# Designing a minibinder against a DUF2316 family protein

The target is a DUF2316 family protein from Gleimia hominis.

Target sequence: MSINAKQCDATAHELQNLCNKLTVSPAWIATKLGYANEQYLHEVLAIAPSVNPAEVWRVRDFLCAVAAKEGVRVPAFSVLKSSMRSTAKMWFGNWEVPAVD

Starting binder: HEEEEEEEEELSEEELEEIEEAKREIARVIREIHRILQRKGLSMFGELMQLFFQGLEEFENGASLREVRRFLRIVRRYLRRIQ

Predicted starting complex, target first:
């Protein structure tokens, strides 16, 4: 198993765990992100092979915004750190995070 | 005690410039890879995430010029593979 696969798996767990801590439903989250269904949200959280990397960052940032509103503690992401956002935008293009309100 | 080991804790200005230039080229290549994958609808984005994870490890620890150039070769090889 490559070290990159371990990082990807850890990141997916971090995202899934954050999502599970929120009081809003996965259905609500998927709707706010403009996804057709919850299955696509779960694919993004799992970082499935077909998922655009920009969507992974978009979900990460949206979940962090929801967590802040709910007073839920955001984990220390092992890879998707705030310090890497500018690099990700250079690599994958900008993404827009929907309003939590 | 005045014996300061001349540890190059810091890269020379020239090395820093070469590293930054290589990082800009890496970003350009990866952005092109991303555009190709979006345009073609290829289900290979997972490999692009793996490249991101690899690059993060190389760069977050203060990557040397050699390490950055090695990563540039990797992303260029990937670009050639998907074109």
């Amino acid at each position: 198993m490559s070290i990159n696969a371990k990082q990807c798996d850890a990141t997916a767990h971090e995202l899934q765990n954050l999502c599970n801590k929120l009081t809003v439903s996965p259905a609500w989250i998927a709707t706010k992100l403009g996804y057709a269904n919850e299955q696509y949200l779960h694919e993004v959280l799992a970082i499935a092979p077909s998922v655009n990397p920009a969507e992974v960052w978009r979900v990460r940032d949206f979940l962090c915004a929801v967590a802040a509103k709910e007073g839920v503690r955001v984990p220390a992401f092992s890879v998707l750190k705030s310090s890497m956002r500018s690099t990700a935008k250079m690599w994958f293009g900008n993404w827009e995070v929907p309003a939590v309100d | 005690h005045e014996e300061e080991e001349e540890e190059e804790e810091e890269l020379s200005e020239e090395e820093l410039e070469e590293i930054e230039e290589a990082k800009r080229e890496i970003a350009r290549v990866i952005r092109e890879i991303h555009r190709i994958l979006q345009r073609k609808g290829l289900s290979m984005f997972g490999e692009l995430m793996q490249l991101f994870f690899q690059g993060l490890e190389e760069f977050e620890n203060g990557a040397s010029l050699r390490e950055v150039r090695r990563f540039l070769r990797i992303v260029r090889r990937y670009l050639r593979r998907i074109q």

All structures and binding effects described here come from computation, not from experiment.

## The binder's third helix

The first variant combined G46E, F53Y and F59V. In the starting binder, G46 made a backbone hydrogen bond with target P49, F53 packed against target N4, Q7, C8 and V79, and F59 grazed target W91. The variant underperformed badly in silico, with no reliable pose. Glutamate may have crowded the close backbone approach, or tyrosine's hydroxyl may have been hard to bury, but the effects could not be separated.

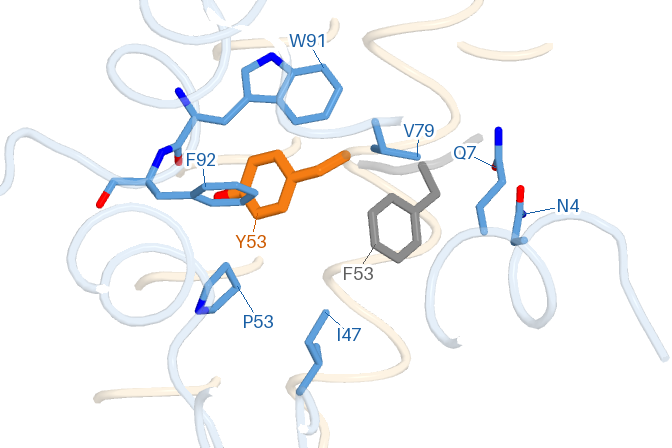
F53Y overlaid on the earlier design's pose near target N4, Q7 and V79, with the old side chain gray, the new one orange and target residues blue. Only one of the repeated predictions is pictured each time, with dashes for its possible hydrogen bonds; the description keeps to bonds found in a majority of the models.

The next variant joined F53Y with F45V and E60M. Binder F45 lay along target S50 through P53 and hydrogen-bonded to P49 by its backbone, while binder E60 formed a salt bridge with target K81. The modelled interface deteriorated severely, leaving no trustworthy placement. F53Y was common to both variants, but losing an aromatic ring or a charge pair could also have been responsible.

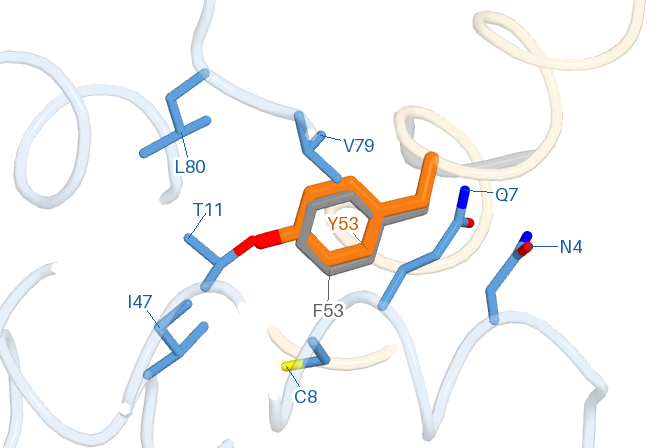
F53Y among target N4, Q7, C8 and V79.

## Around target W91

A27F enlarged a helix 2 alanine that only brushed target M90 and W91. This variant fell far short of the starting design in silico and yielded no dependable pose. There was probably too little room for a ring.

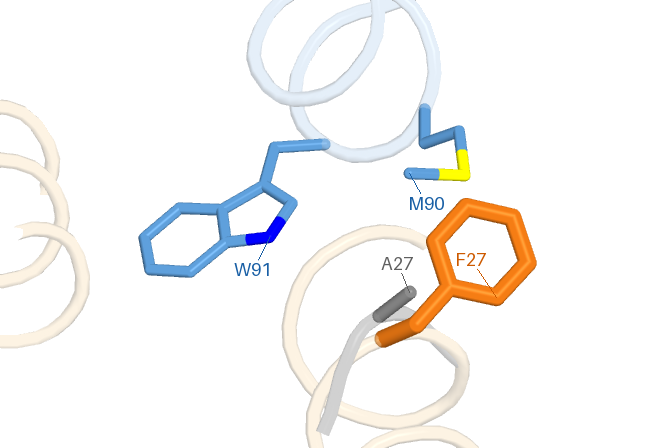
A27F beside target M90 and W91.

F52I replaced a binder ring that contacted target W57, A88, W91 and F92. The modelled interface deteriorated. Isoleucine kept W91 and F92 and reached target P53, but lost W57 and A88. It may have given up the ring's reach while remaining bulky near the backbone, where it branches.

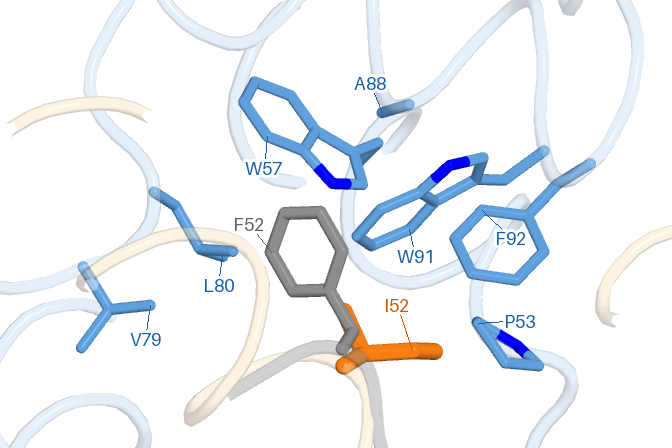
F52I with target P53, W57, A88, W91 and F92.

Binder I30, which rested on target W91, was tested with I30M. Performance in silico was essentially unchanged, so the starting design remained the running best. Methionine made the same contact, suggesting that either hydrophobic side chain could cover this part of the tryptophan.

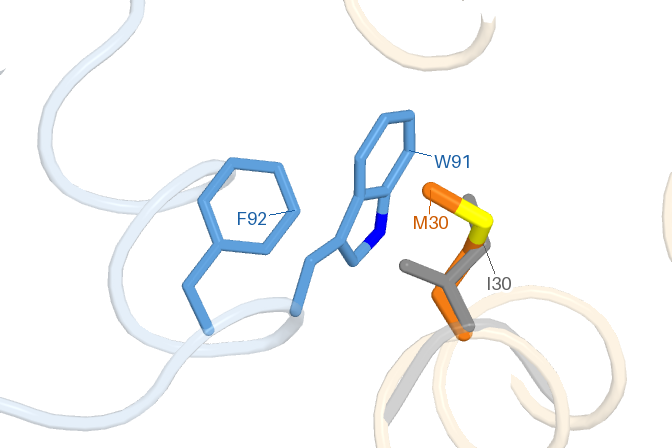
I30M next to target W91 and F92.

## Along the target's V79–K81 loop

E60D shortened the binder glutamate that both packed against target K81 and paired with its charge. The variant underperformed in silico. Aspartate preserved the salt bridge but lost the packing, so the extra methylene probably helped in this setting.

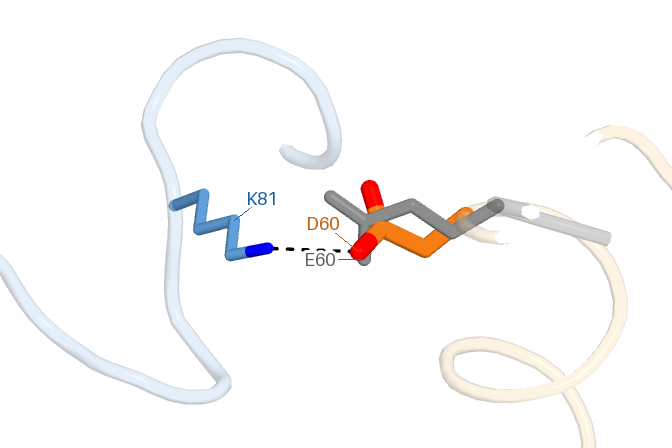
E60D facing target K81.

F53H changed the binder ring lying against target N4, Q7, C8 and V79. The modelled interface deteriorated sharply, and no convincing pose emerged. With the substitution isolated, the likely reading was that this site disfavors a more polar ring, which also fit both tyrosine variants.

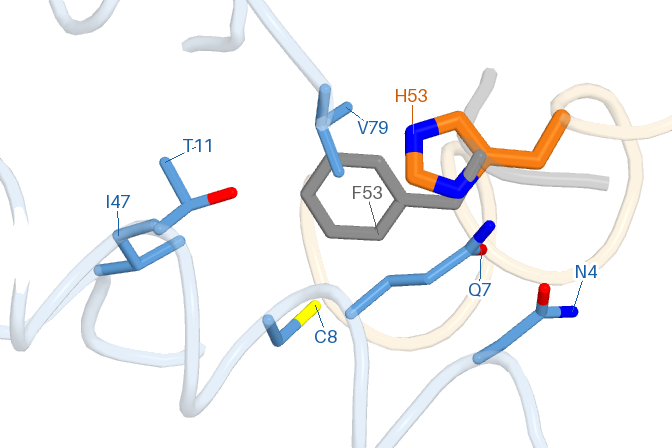
F53H near target N4, Q7, C8 and V79.

## The target's W91–F92 patch

F52A removed the binder ring that touched target W57, A88, W91 and F92. It outperformed the starting design by a wide margin in silico and became the running best. Alanine still contacted W91 and F92, while binder I30 gained target F92, binder M49 gained target V56, and binder F53 gained target T11. A very small side chain probably let the helix settle more snugly, which isoleucine would have been too large to allow.

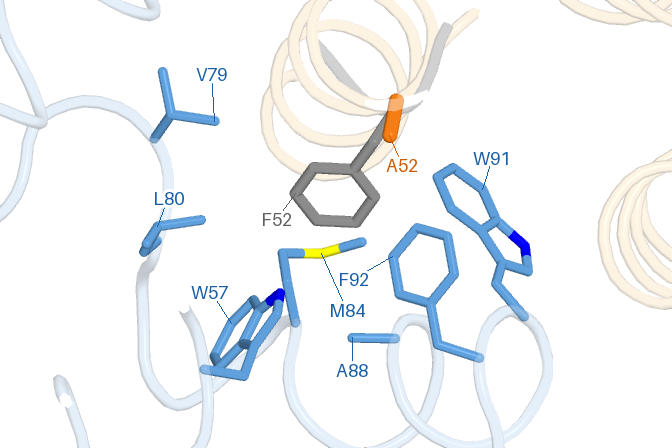
F52A with target W57, A88, W91 and F92.

R31N, L42P and L48F were then added together. Binder R31 hydrogen-bonded to the backbone of target M90, L42 had no persistent contact, and L48 touched target F92. The modelled interface improved, and all three substitutions were carried into the running best.

Binder N31 bonded to the backbone of both target M90 and W91, P42 met target S50, and F48 spanned target P53 and F92, although binder F45 lost its backbone bond. A short amide suits exposed backbone, and an aromatic ring stacks well on proline, but no substitution could be credited individually.

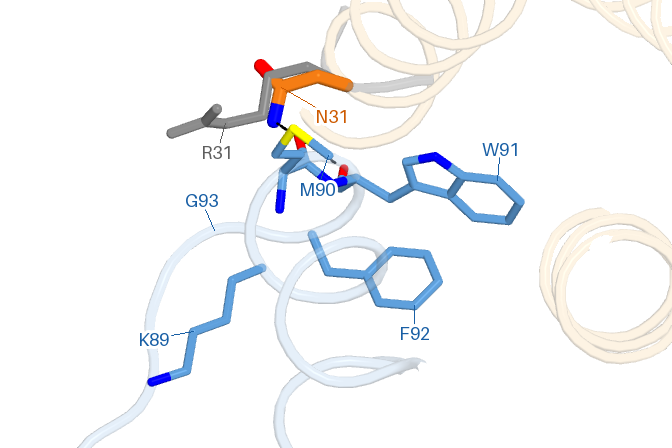
R31N alongside target M90, W91 and F92.

## Helix 3 and the target's N-terminus

Another variant carried F45L, Q50I and Q54E. Binder F45 covered target V51, N52 and P53, and Q50 touched target N4 and A5. Binder Q54 packed against target M1 and Q7 and hydrogen-bonded to the backbone of S2 and N4. In silico, the variant underperformed the running best heavily, with no credible pose. Loss of the ring could have mattered, as could loss of glutamine's hydrogen-bond donor, since glutamate can only accept.

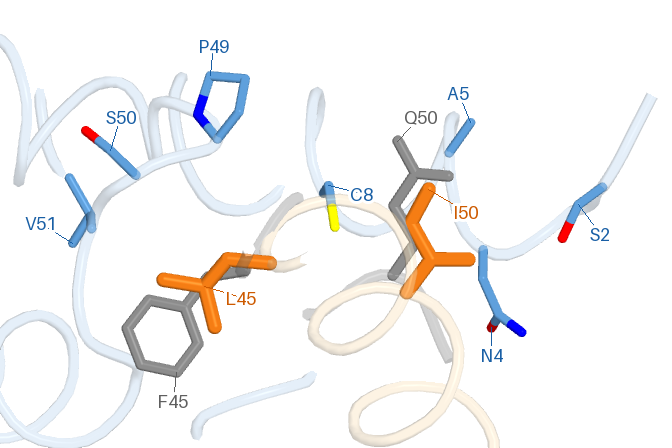
F45L and Q50I with target N4, A5, P49, S50 and V51.

L56A trimmed a binder leucine nestled among target W57, V79, T87 and W91. A large deterioration of the modelled interface followed. Alanine retained only W91, probably leaving a hydrophobic hollow unfilled. The benefit of alanine at binder position 52 did not extend to the next helical turn.

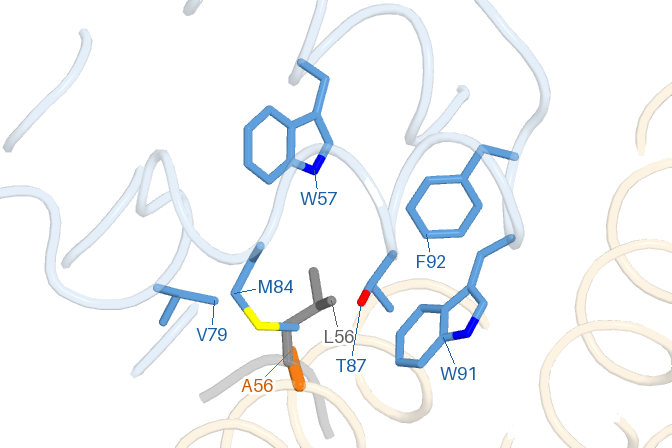
L56A amid target W57, V79, T87 and W91.

E18R, I30M and Q50I came next. Binder E18 had no lasting target contact, I30 lay on target W91, and Q50 touched target N4 and A5. The variant was level with the running best in silico and was not kept. R18 stayed off the interface, M30 held W91, and I50 added target I3 and C8. Binder E47 and M49 lost those same partners, so the gains may simply have been offset.

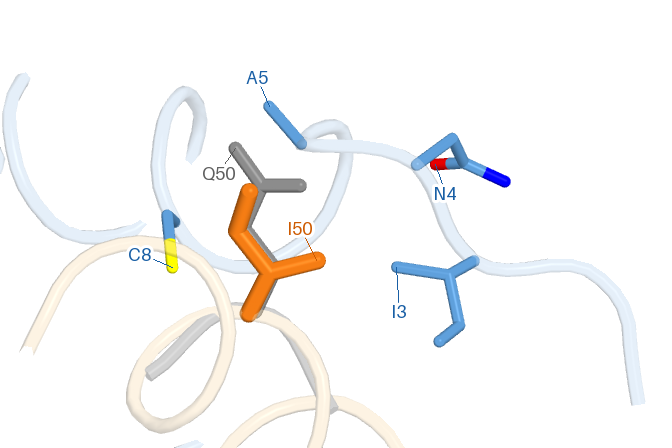
Q50I against target I3, N4, A5 and C8.

In helix 4, I74Y replaced a binder residue touching target M1. The modelled interface held steady, and the running best stood. Tyrosine reached target I3 as well as M1, while binder E47 lost I3, apparently another even trade.

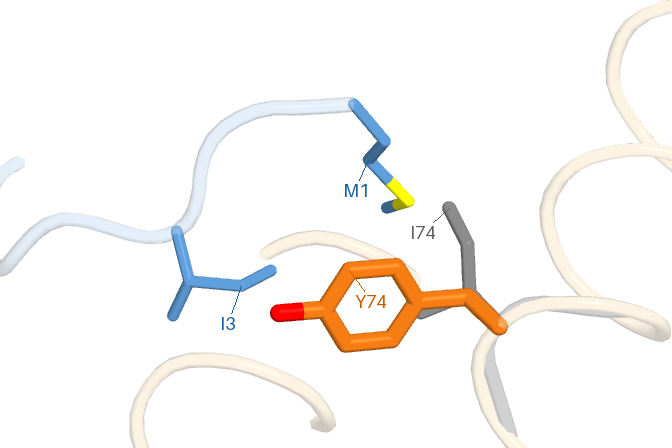
I74Y beside target M1 and I3.

## The central patch and its rim

A52M lengthened the binder alanine facing target W91 and F92. It underperformed the running best greatly in silico. Methionine added target P53, but binder I26 lost target W91, binder H34 lost target P53, and binder N31 lost its bond to target M90. Bulk here probably displaced helix 2, consistent with alanine having outperformed both phenylalanine and isoleucine.

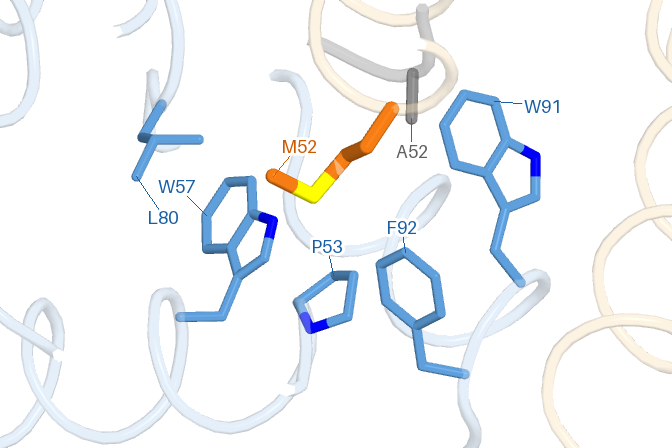
A52M with target P53, W91 and F92.

I30M, P42H and E60D were tested together. Binder I30 contacted target W91, P42 contacted target S50, and E60 now packed against target K81 and M84. The modelled interface neither improved nor deteriorated appreciably, and none was adopted. All these contacts survived, and D60 added a salt bridge to K81 and a hydrogen bond to target S83. Retained packing might explain why aspartate was tolerated here, although the background and accompanying substitutions also differed.

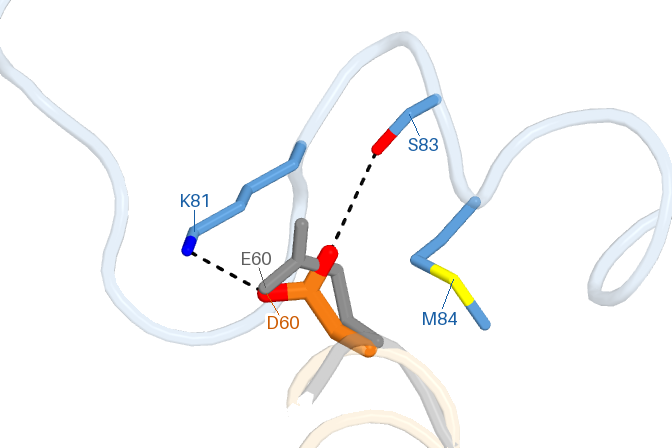
E60D near target K81, S83 and M84.

I30M was also combined with N31R and Q54E. Binder I30 sat on target W91, N31 bonded to the backbone of target M90 and W91, and Q54 engaged target M1, S2, N4 and Q7. This variant underperformed in silico. M30 kept its contact, but R31 bonded only to M90, and E54 held only N4. Since I30M had been neutral earlier, the loss probably came from replacing one or both amides.

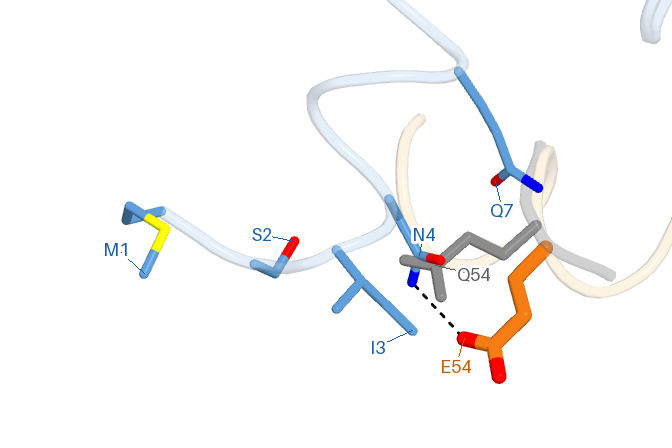
Q54E with target M1, S2, N4 and Q7.

## What this target wants

The best design overall carried R31N, L42P, L48F and F52A. It far outperformed the starting binder in silico and had a confidently predicted interface.

Final binder: HEEEEEEEEELSEEELEEIEEAKREIARVINEIHRILQRKGPSMFGEFMQLAFQGLEEFENGASLREVRRFLRIVRRYLRRIQ

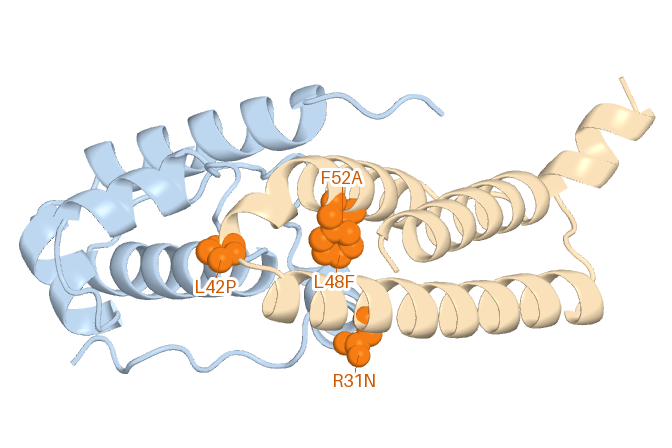
The whole final complex, with the target pale blue, the binder pale orange and side chains that differ from the start as orange spheres.

The predictions favor an interface built on binder helix 3. The clearest preferences are alanine at position 52 against target W91 and F92, phenylalanine at 53 against target C8, T11 and V79, and leucine at 56 against target W57, V79 and W91. Isoleucine or methionine serves at binder position 30.

With less certainty, because they were only changed in combination, the predictions favor binder F45 and F48 around target P53, G46 against the target P49 backbone, and the amides N31 and Q54 for bonding to target backbone. Glutamate is the safer choice at binder position 60, beside target K81, while positions 42, 50 and 74 appear more tolerant.

The models argue against bulk at binder positions 27 and 52, a polar ring at 53, and shrinking 56 to alanine. Extra contacts from one side chain are not expected to help when they cost its neighbors theirs.